# Binding an ArsR family regulator with a three-helix minibinder

The target is an ArsR family transcriptional regulator from Pseudomonadota, or possibly one domain of it.

Target sequence: MASADIAFDDAARCLAELGHPHRLQIFQLLIRAGDTGLAVGEIQRQLGIPKSTLAHHLAQLLAAGLMTQEREGRVQRCRIAAARASAFINFFVTGCEGLPGIEHLPV

Starting binder, 65 residues: SIPRRRISRLALEIAAGLHREGEHGAAEAFERFLQIAKEAAEEPDTEEGRERRKREVLQTLKNLQ

Predicted starting complex, target first:
């Protein structure tokens, strides 16, 4: 029961964060980049949005655990958080079975 | 079950919001994720089925416009 509650909370948080076009696009780019990831400047250029707007979205993905961000010299490099991304994908792959309700999520 | 219904509702609400914003490709991705989840619930749980659905989710993400 406790692991199902944790898995549901994780899935619901991931859904909420990825239900924004820019954040979904960032997630897509990082999946495509794999272990290499992308520098923040590369993500900005591909999305074509202001740096401050991108920083906001990256902070939200980081807080949700969907990506990691590491300093590499003078750049910040973003990568998929593989375990959380896999959990999100597996949520749909397994048919959402065994998850508790979402009554407490902001909608 | 009840949890699946509530998660489906959240994902549909996200898709509807994305459609209203003109983000039809993103909206359709969420609709596709739900279809995949529905198929999983209606089929026997096998390793082959799980791998196929994983490929479909990843393909949907990679095809996002």
């Amino acid at each position: 029961m406790a692991s199902a509650d944790i898995a549901f909370d994780d899935a619901a948080r991931c859904l909420a964060e990825l239900g924004h076009p820019h954040r979904l696009q960032i997630f897509q780019l990082l999946i495509r980049a794999g272990d290499t990831g992308l520098a923040v400047g590369e993500i900005q250029r591909q999305l074509g949005i202001p740096k401050s707007t991108l920083a906001h979205h990256l902070a939200q993905l980081l807080a949700a655990g969907l990506m990691t961000q590491e300093r590499e010299g003078r750049v910040q490099r973003c990568r998929i958080a593989a375990a959380r991304a896999s959990a999100f994908i597996n949520f749909f792959v397994t048919g959402c079975e065994g998850l508790p309700g979402i009554e407490h999520l902001p909608v | 079950s009840i949890p699946r219904r509530r998660i489906s509702r959240l994902a549909l609400e996200i898709a509807a919001g994305l459609h209203r914003e003109g983000e039809h490709g993103a909206a359709e991705a969420f609709e596709r994720f739900l279809q995949i989840a529905k198929e999983a619930a209606e089929e026997p749980d096998t390793e082959e089925g799980r791998e196929r659905r994983k490929r479909e989710v990843l393909q949907t993400l990679k095809n996002l416009q």

The site is largely helical and nonpolar. One stretch runs from the target's Phe8 past Leu15 and Gly19 to Pro21, a second includes its Leu24, Gln28, Ile31 and Arg32, and a third runs from its Ile89 past Phe92 and Val93 into a loop at Gly95 and Cys96. Nothing here was measured: every structure and outcome is a computed prediction.

Each mutant is made from the current lead, the best design up to that point, and compared with it. Substitutions are always in the binder.

## The central face and the binder's tail

How does Ile14Trp + Asn63Tyr rate as a change to binding?

Harmful, according to the prediction. The binder's Ile14, in helix 1, rests against target Leu15 and Gly19, while its Asn63, in helix 3, only grazes target Gln28 and Arg32. The mutant has no reliably modelled binding position. Tryptophan may be too bulky so near the target's backbone, but the two effects cannot be separated, and the starting design remains the lead.

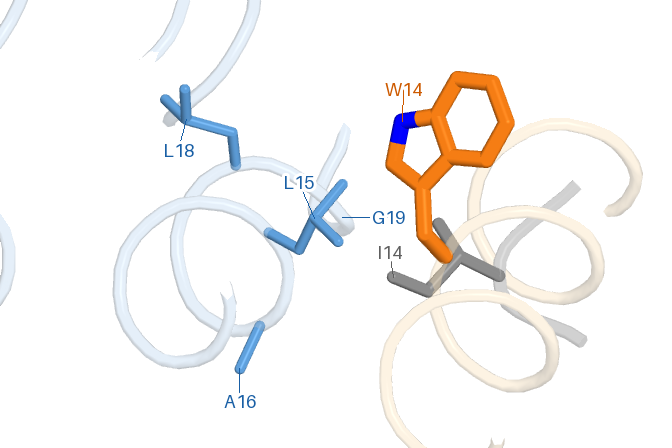
Ile14Trp is overlaid on the earlier design's pose near target Leu15 and Gly19, with the old side chain gray, the new one orange and target residues blue. Only one of the repeated predictions is pictured each time, with dashes for its possible hydrogen bonds; only those that persist from model to model count as bonds in the text.

Following Ala26Thr + Leu64Ala, how does the binder compare with the current lead?

It is predicted to bind worse, and the pair is dropped. The binder's Ala26, in helix 2, lies just within reach of target Leu24. Its Leu64, in the tail, contacts target Leu24 and Gln28 and hydrogen-bonds to the latter through its backbone. The mutant's placement is uncertain, and either substitution could be responsible.

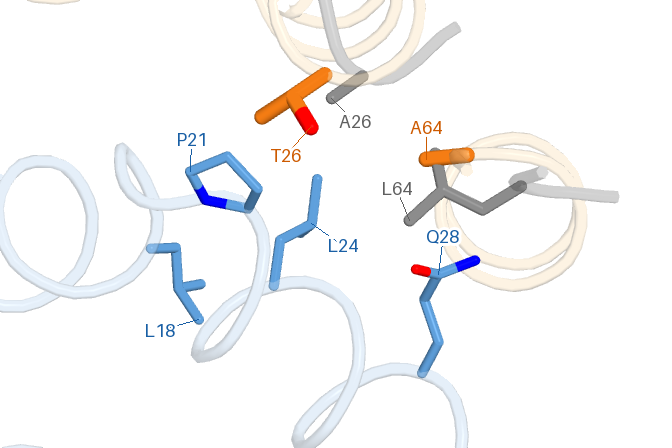
Ala26Thr + Leu64Ala is shown with target Leu18, Pro21, Leu24 and Gln28.

## Helix 2 and the region around target Phe92

Is Phe33Leu a gain-of-affinity substitution?

Yes, predicted affinity improves, and this mutant becomes the lead. The binder's Leu33 sits against target Phe92, as the phenylalanine did. Elsewhere, binder Arg4 gains a hydrogen bond to the backbone of target Cys96, binder Lys62 reaches target Ile31, and binder Leu61 leaves target Phe27. A smaller nonpolar side chain may let the helices settle more comfortably.

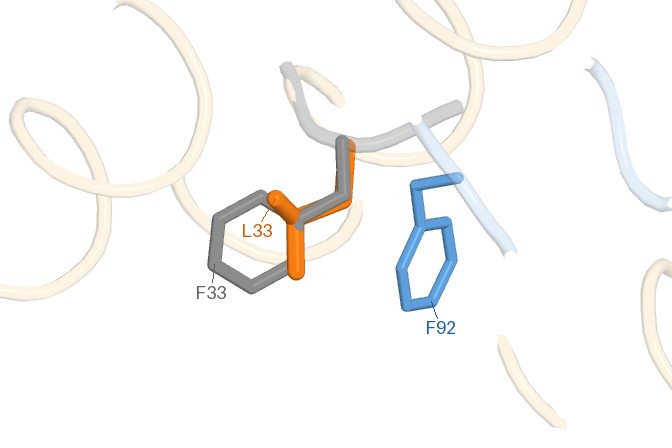
Phe33Leu is shown beside target Phe92.

What does Ala40Phe mean for target engagement?

Much weaker engagement is predicted, so alanine stays. The binder's Ala40 tucks its methyl group against target Thr94, whereas the mutant cannot be placed with confidence. There is probably too little room for an aromatic ring.

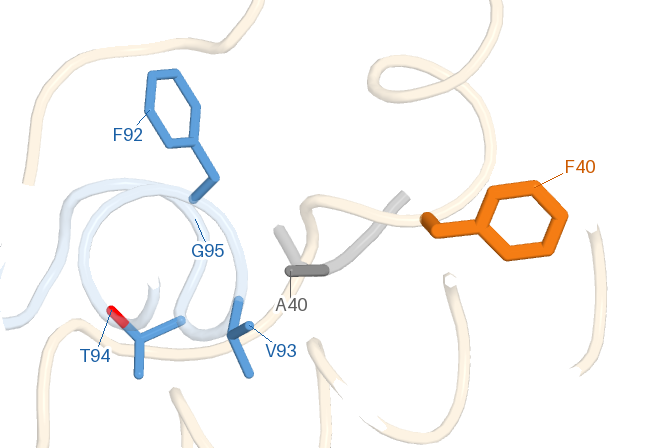
Ala40Phe is overlaid on the earlier design's pose beside target Phe92, Val93, Thr94 and Gly95.

## Helices 1 and 3 at the flanks of the site

Does the Ser8Asp + Lys62Ala mutant bind more tightly than the current lead?

No, it is predicted to bind less tightly and is set aside. The binder's Ser8, in helix 1, has no lasting target contact. Its Lys62, in helix 3, lies against target Ile31 and Arg32 and makes backbone hydrogen bonds to target Gln28 and Arg32. Alanine may give up useful packing, though there is no dependable model of the new complex, and the aspartate could also matter.

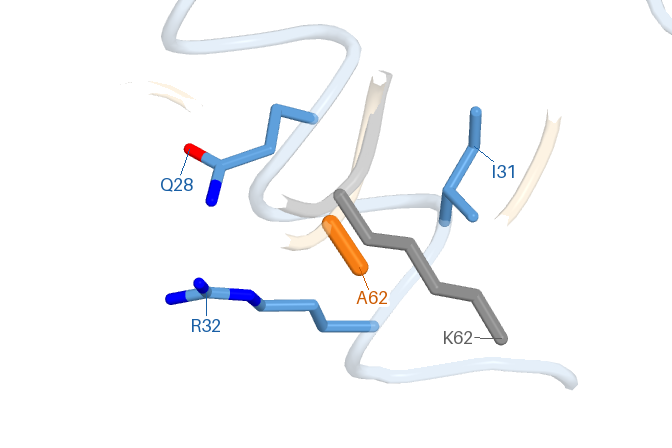
Lys62Ala is shown with target Gln28, Ile31 and Arg32.

Does Lys62Arg raise binding?

It doesn't; it lowers predicted binding, and the lead is unchanged. Arginine keeps the positive charge, yet no trustworthy arrangement of the complex emerges. Its broad guanidinium group may be harder than lysine's amine to accommodate beside target Ile31 and the positively charged target Arg32.

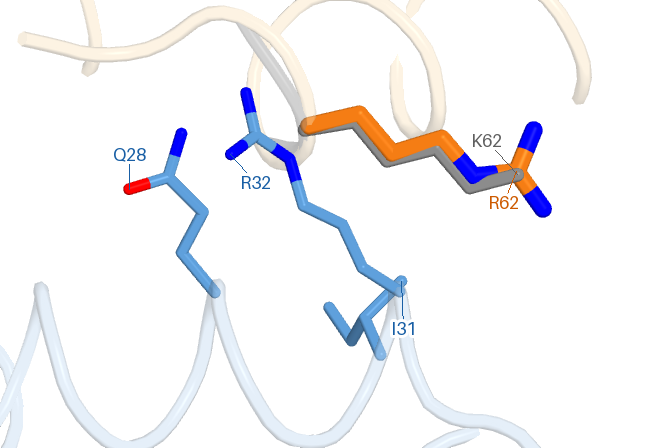
Lys62Arg is shown with target Gln28, Ile31 and Arg32.

How does Arg4Leu + Lys62Leu rate as a change to binding?

Beneficial, by prediction, and both substitutions are carried forward. In helix 1, binder Leu4 still touches target Cys96, but loses arginine's hydrogen bond to it and the contact with target Phe8. Binder Ile7 now also reaches target Cys96. Binder Leu62 keeps the packing against target Ile31 and Arg32 and the backbone hydrogen bond to the latter. Leucine plausibly supplies nonpolar surface without repelling that arginine, although either substitution may account for the gain.

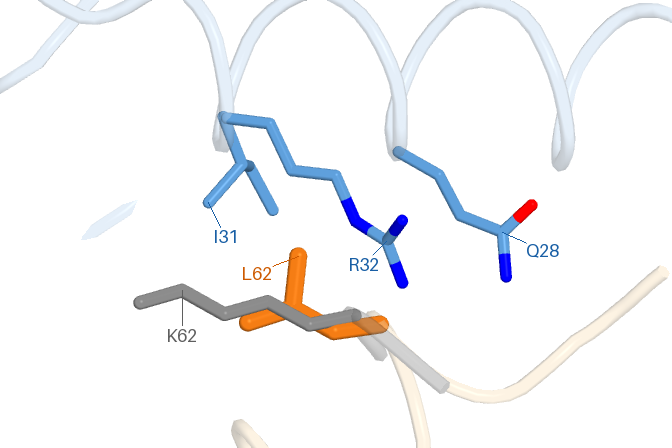
Lys62Leu is shown with target Gln28, Ile31 and Arg32.

## The patches around target Thr94 and Ile31

Following Ala40Ser, how does the binder compare with the current lead?

It is predicted to bind far worse, so alanine is retained. Binder Ser40 trades the packing against target Thr94 for hydrogen bonds to the backbone of target Val93 and Gly95, and binder Pro3 picks up target Ile102. A hydroxyl must shed water to enter a tight interface, and the new bonds may not repay that cost.

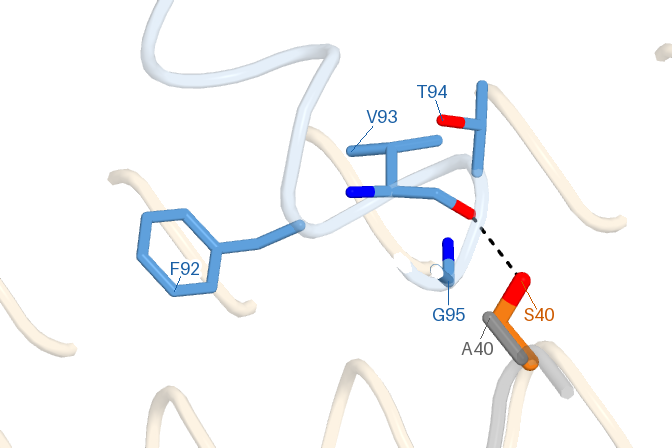
Ala40Ser is shown with target Phe92, Val93, Thr94 and Gly95.

Is Leu62Gln a gain-of-affinity substitution?

No, it reduces computed affinity, and leucine stays. Binder Gln62 touches the same target residues, Ile31 and Arg32, and keeps the backbone hydrogen bond, so the contacts alone do not explain the loss. A polar amide is probably a poorer partner than leucine for the hydrocarbon parts of those side chains.

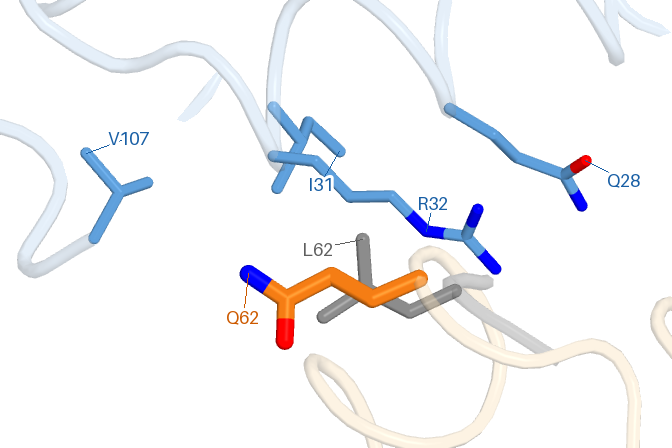
Leu62Gln is shown with target Gln28, Ile31, Arg32 and Val107.

What does Ala40Glu + Arg53Leu mean for target engagement?

Engagement is expected to be much weaker, and neither substitution is kept. Glutamate puts bulk and charge where binder Ala40 meets target Thr94. In helix 3, binder Arg53 leans on target Val93 and donates a hydrogen bond to its backbone, which a leucine side chain cannot do. Both changes could hurt, but the mutant's position is too uncertain to show how.

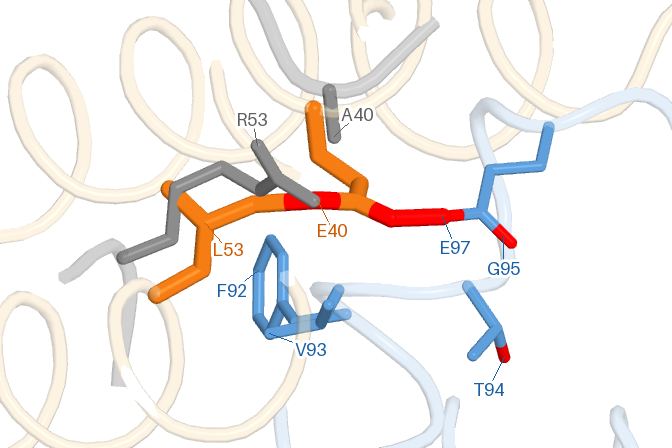
Ala40Glu + Arg53Leu is shown with target Phe92, Val93, Thr94, Gly95 and Glu97.

## The surfaces around target Leu15, Pro21 and Asn90

Does the Leu10Trp mutant bind more tightly than the current lead?

No, it is predicted to bind far less tightly and is discarded. In helix 1, binder Leu10 lies against target Ala12 and Leu15, whereas tryptophan meets target Ala12 and Ala16. The large, rigid ring may fit poorly where the two helices approach closely.

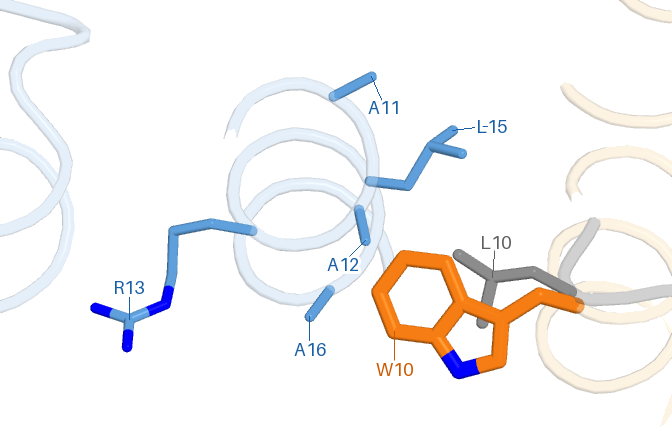
Leu10Trp is shown with target Ala12, Leu15 and Ala16.

Does Ala26Val + Lys54Arg raise binding?

It does in the prediction, and the pair joins the lead. Binder Val26 fills out alanine's marginal contact, reaching target Gly19, Pro21 and Leu24. In helix 3, binder Lys54 only brushes target Ile89, Asn90 and Val93, while arginine forms a hydrogen bond to target Asn90. These additions appear to outweigh two lost contacts, binder Leu10 with target Leu15 and binder Leu18 with target Pro21. Neither substitution can be credited alone.

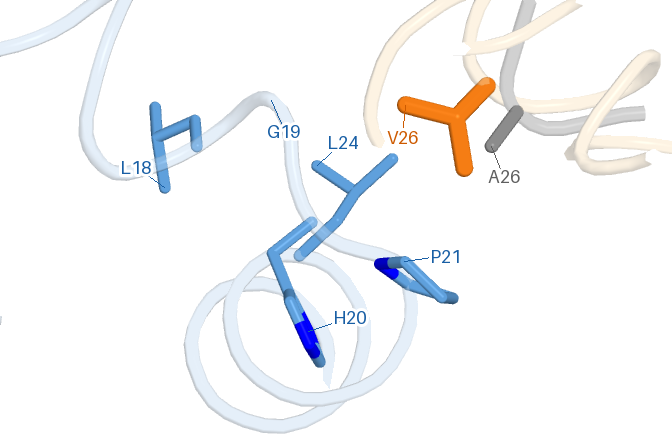
Ala26Val is shown with target Gly19, Pro21 and Leu24.

How does Glu23Met + Arg54Trp rate as a change to binding?

Harmful, as computed, so the lead stands. Binder Met23, in the loop after helix 1, touches target Pro21 just as glutamate did. Binder Trp54 spreads over target Ser86, Ile89, Asn90, Val93 and part of the target's tail, but gives up the hydrogen bond to target Asn90. Binder Leu58 also shifts from target Ile89 to Ile31. The lost bond may matter more than the wider coverage, though methionine could contribute too.

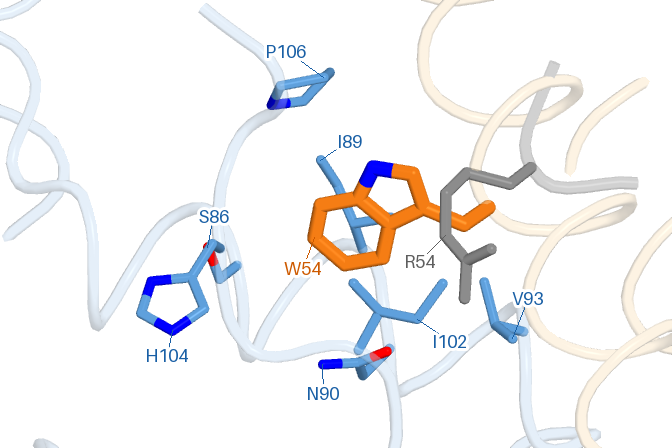
Arg54Trp is shown with target Ser86, Ile89, Asn90, Val93, Ile102, His104 and Pro106.

Following Leu10Met + Leu18Phe, how does the binder compare with the current lead?

Its predicted binding is far worse, and both leucines stay in helix 1. Binder Met10 extends its contact from target Ala12 to Leu15 and Ala16, and binder Phe18 extends its own from target Gly19 to His20 and Pro21. These added contacts do not explain the large loss, though crowding is one possibility.

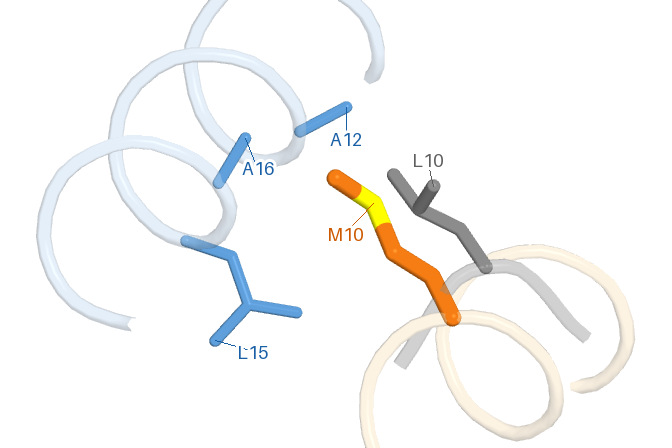
Leu10Met is shown with target Ala12, Leu15 and Ala16.

Is Phe30His + Gln35Glu a gain-of-affinity pair?

No, predicted affinity falls sharply, and the pair is dropped. In helix 2, binder Phe30 covers target Leu15, Leu18 and Gly19, while binder Gln35 makes no consistent contact. Placing a smaller, more polar ring on this nonpolar patch is the likelier cause, but the mutant has no well-defined binding position, and an effect of glutamate cannot be excluded.

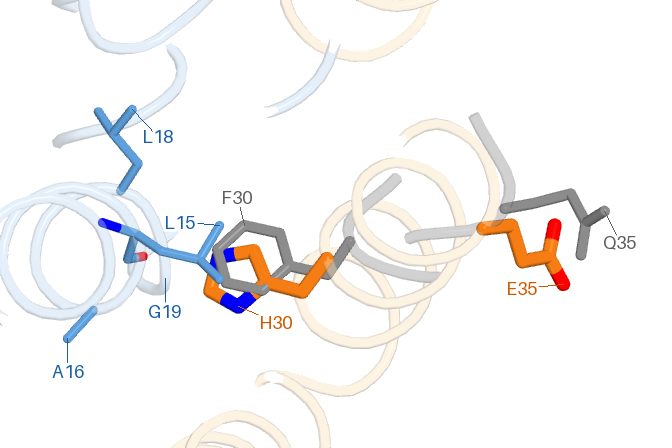
Phe30His + Gln35Glu is shown with target Leu15, Ala16, Leu18 and Gly19.

## The binder's C-terminal end and helix 2

What does Leu64Ala mean for target engagement?

Much stronger engagement is predicted, making this mutant the lead. Binder Leu64 rests against target Leu24, and alanine replaces that contact with a backbone hydrogen bond to target Gln28. The backbone of binder Leu62 also bonds to that glutamine, binder Leu58 moves from target Ile89 to Ile31, and binder Val26 loses target Gly19.

In this design, a shorter side chain may let the backbone approach target Gln28. The same substitution fares worse alongside Ala26Thr in the starting design, where both hydrogen bonds already exist. The threonine or the other sequence differences could explain the contrast.

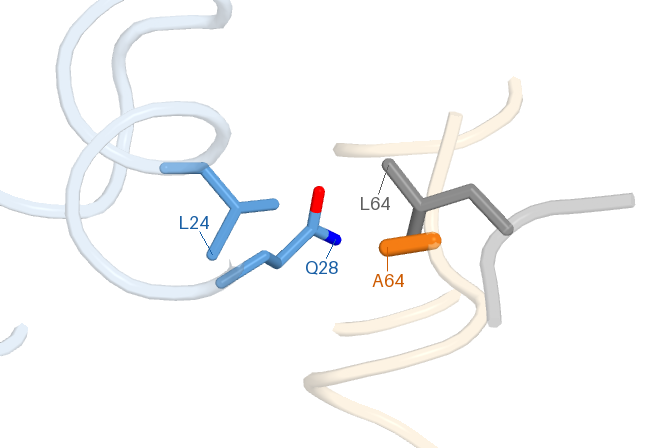
Leu64Ala is shown with target Leu24 and Gln28.

Does the Phe30Tyr + Leu58Ile mutant bind more tightly than the current lead?

No, it is predicted to bind about as tightly, so the lead is retained. Binder Tyr30 stays against target Leu15 and Gly19 and hydrogen-bonds to their backbones, but loses target Leu18. In helix 3, binder Ile58 keeps target Pro106 while exchanging target Ile31 and Val107 for Ile89. Both substitutions may be tolerated, or their effects may cancel.

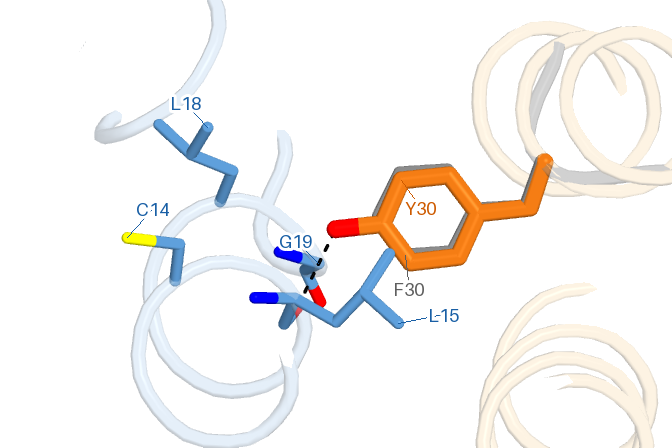
Phe30Tyr is shown with target Cys14, Leu15, Leu18 and Gly19.

Does Ala41Glu + Leu62Ala raise binding?

It doesn't; modelled binding falls, and neither substitution is kept. Binder position 41, in helix 2, only skims target Gly95 with either side chain. Binder Ala62 keeps its backbone hydrogen bond to target Gln28, but loses the one to target Arg32 and the packing against target Gln28, Ile31 and Arg32. Binder Ala40 gains contact with target Thr94, and binder Leu58 returns from target Ile31 to Ile89. Losing leucine's packing is the likelier cause, although glutamate may share in it.

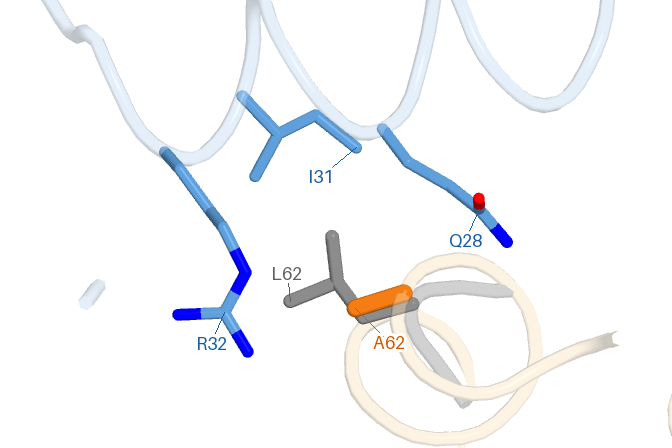
Leu62Ala is shown with target Gln28, Ile31 and Arg32.

## The whole interface

The best design overall carries Arg4Leu + Ala26Val + Phe33Leu + Lys54Arg + Lys62Leu + Leu64Ala. It is predicted to bind far better than the start, and its interface is modelled with confidence.

Final binder sequence: SIPLRRISRLALEIAAGLHREGEHGVAEAFERLLQIAKEAAEEPDTEEGRERRRREVLQTLLNAQ

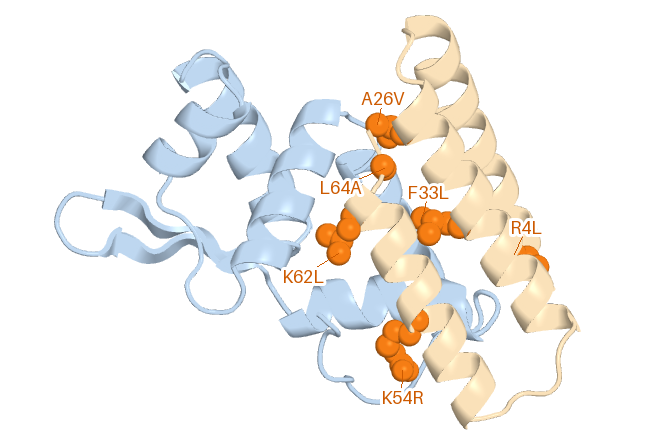
The final complex is shown with the target pale blue, the binder pale orange and side chains that differ from the start as orange spheres.

The predictions favor a nonpolar binder face with closely matched side-chain sizes. Binder Ile7, Leu10, Ile14 and Phe30 surround target Leu15, with aliphatic side chains at the first three positions and phenylalanine, or possibly tyrosine, at the last. Leucine is preferred to phenylalanine at binder position 33, against target Phe92, and to glutamine at position 62, against target Ile31 and Arg32. Binder position 40 favors alanine, as does position 64 once the other substitutions are present.

Hydrogen bonds border this face. Binder Arg53 and Arg54 reach the target's Val93 backbone and Asn90, respectively, while the backbone at the binder's C-terminal end engages target Gln28 and Arg32. Support for binder Leu4, Val26 and Arg54 comes only from paired substitutions.

The predictions argue against bulk or polarity at binder position 40, tryptophan at 10, and arginine or glutamine at 62. Less directly, they disfavor tryptophan at 14 or 54, methionine at 10 together with phenylalanine at 18, histidine at 30 and alanine at 62. On this target, they favor a side chain that fits its space and matches its surroundings over one that simply adds contacts.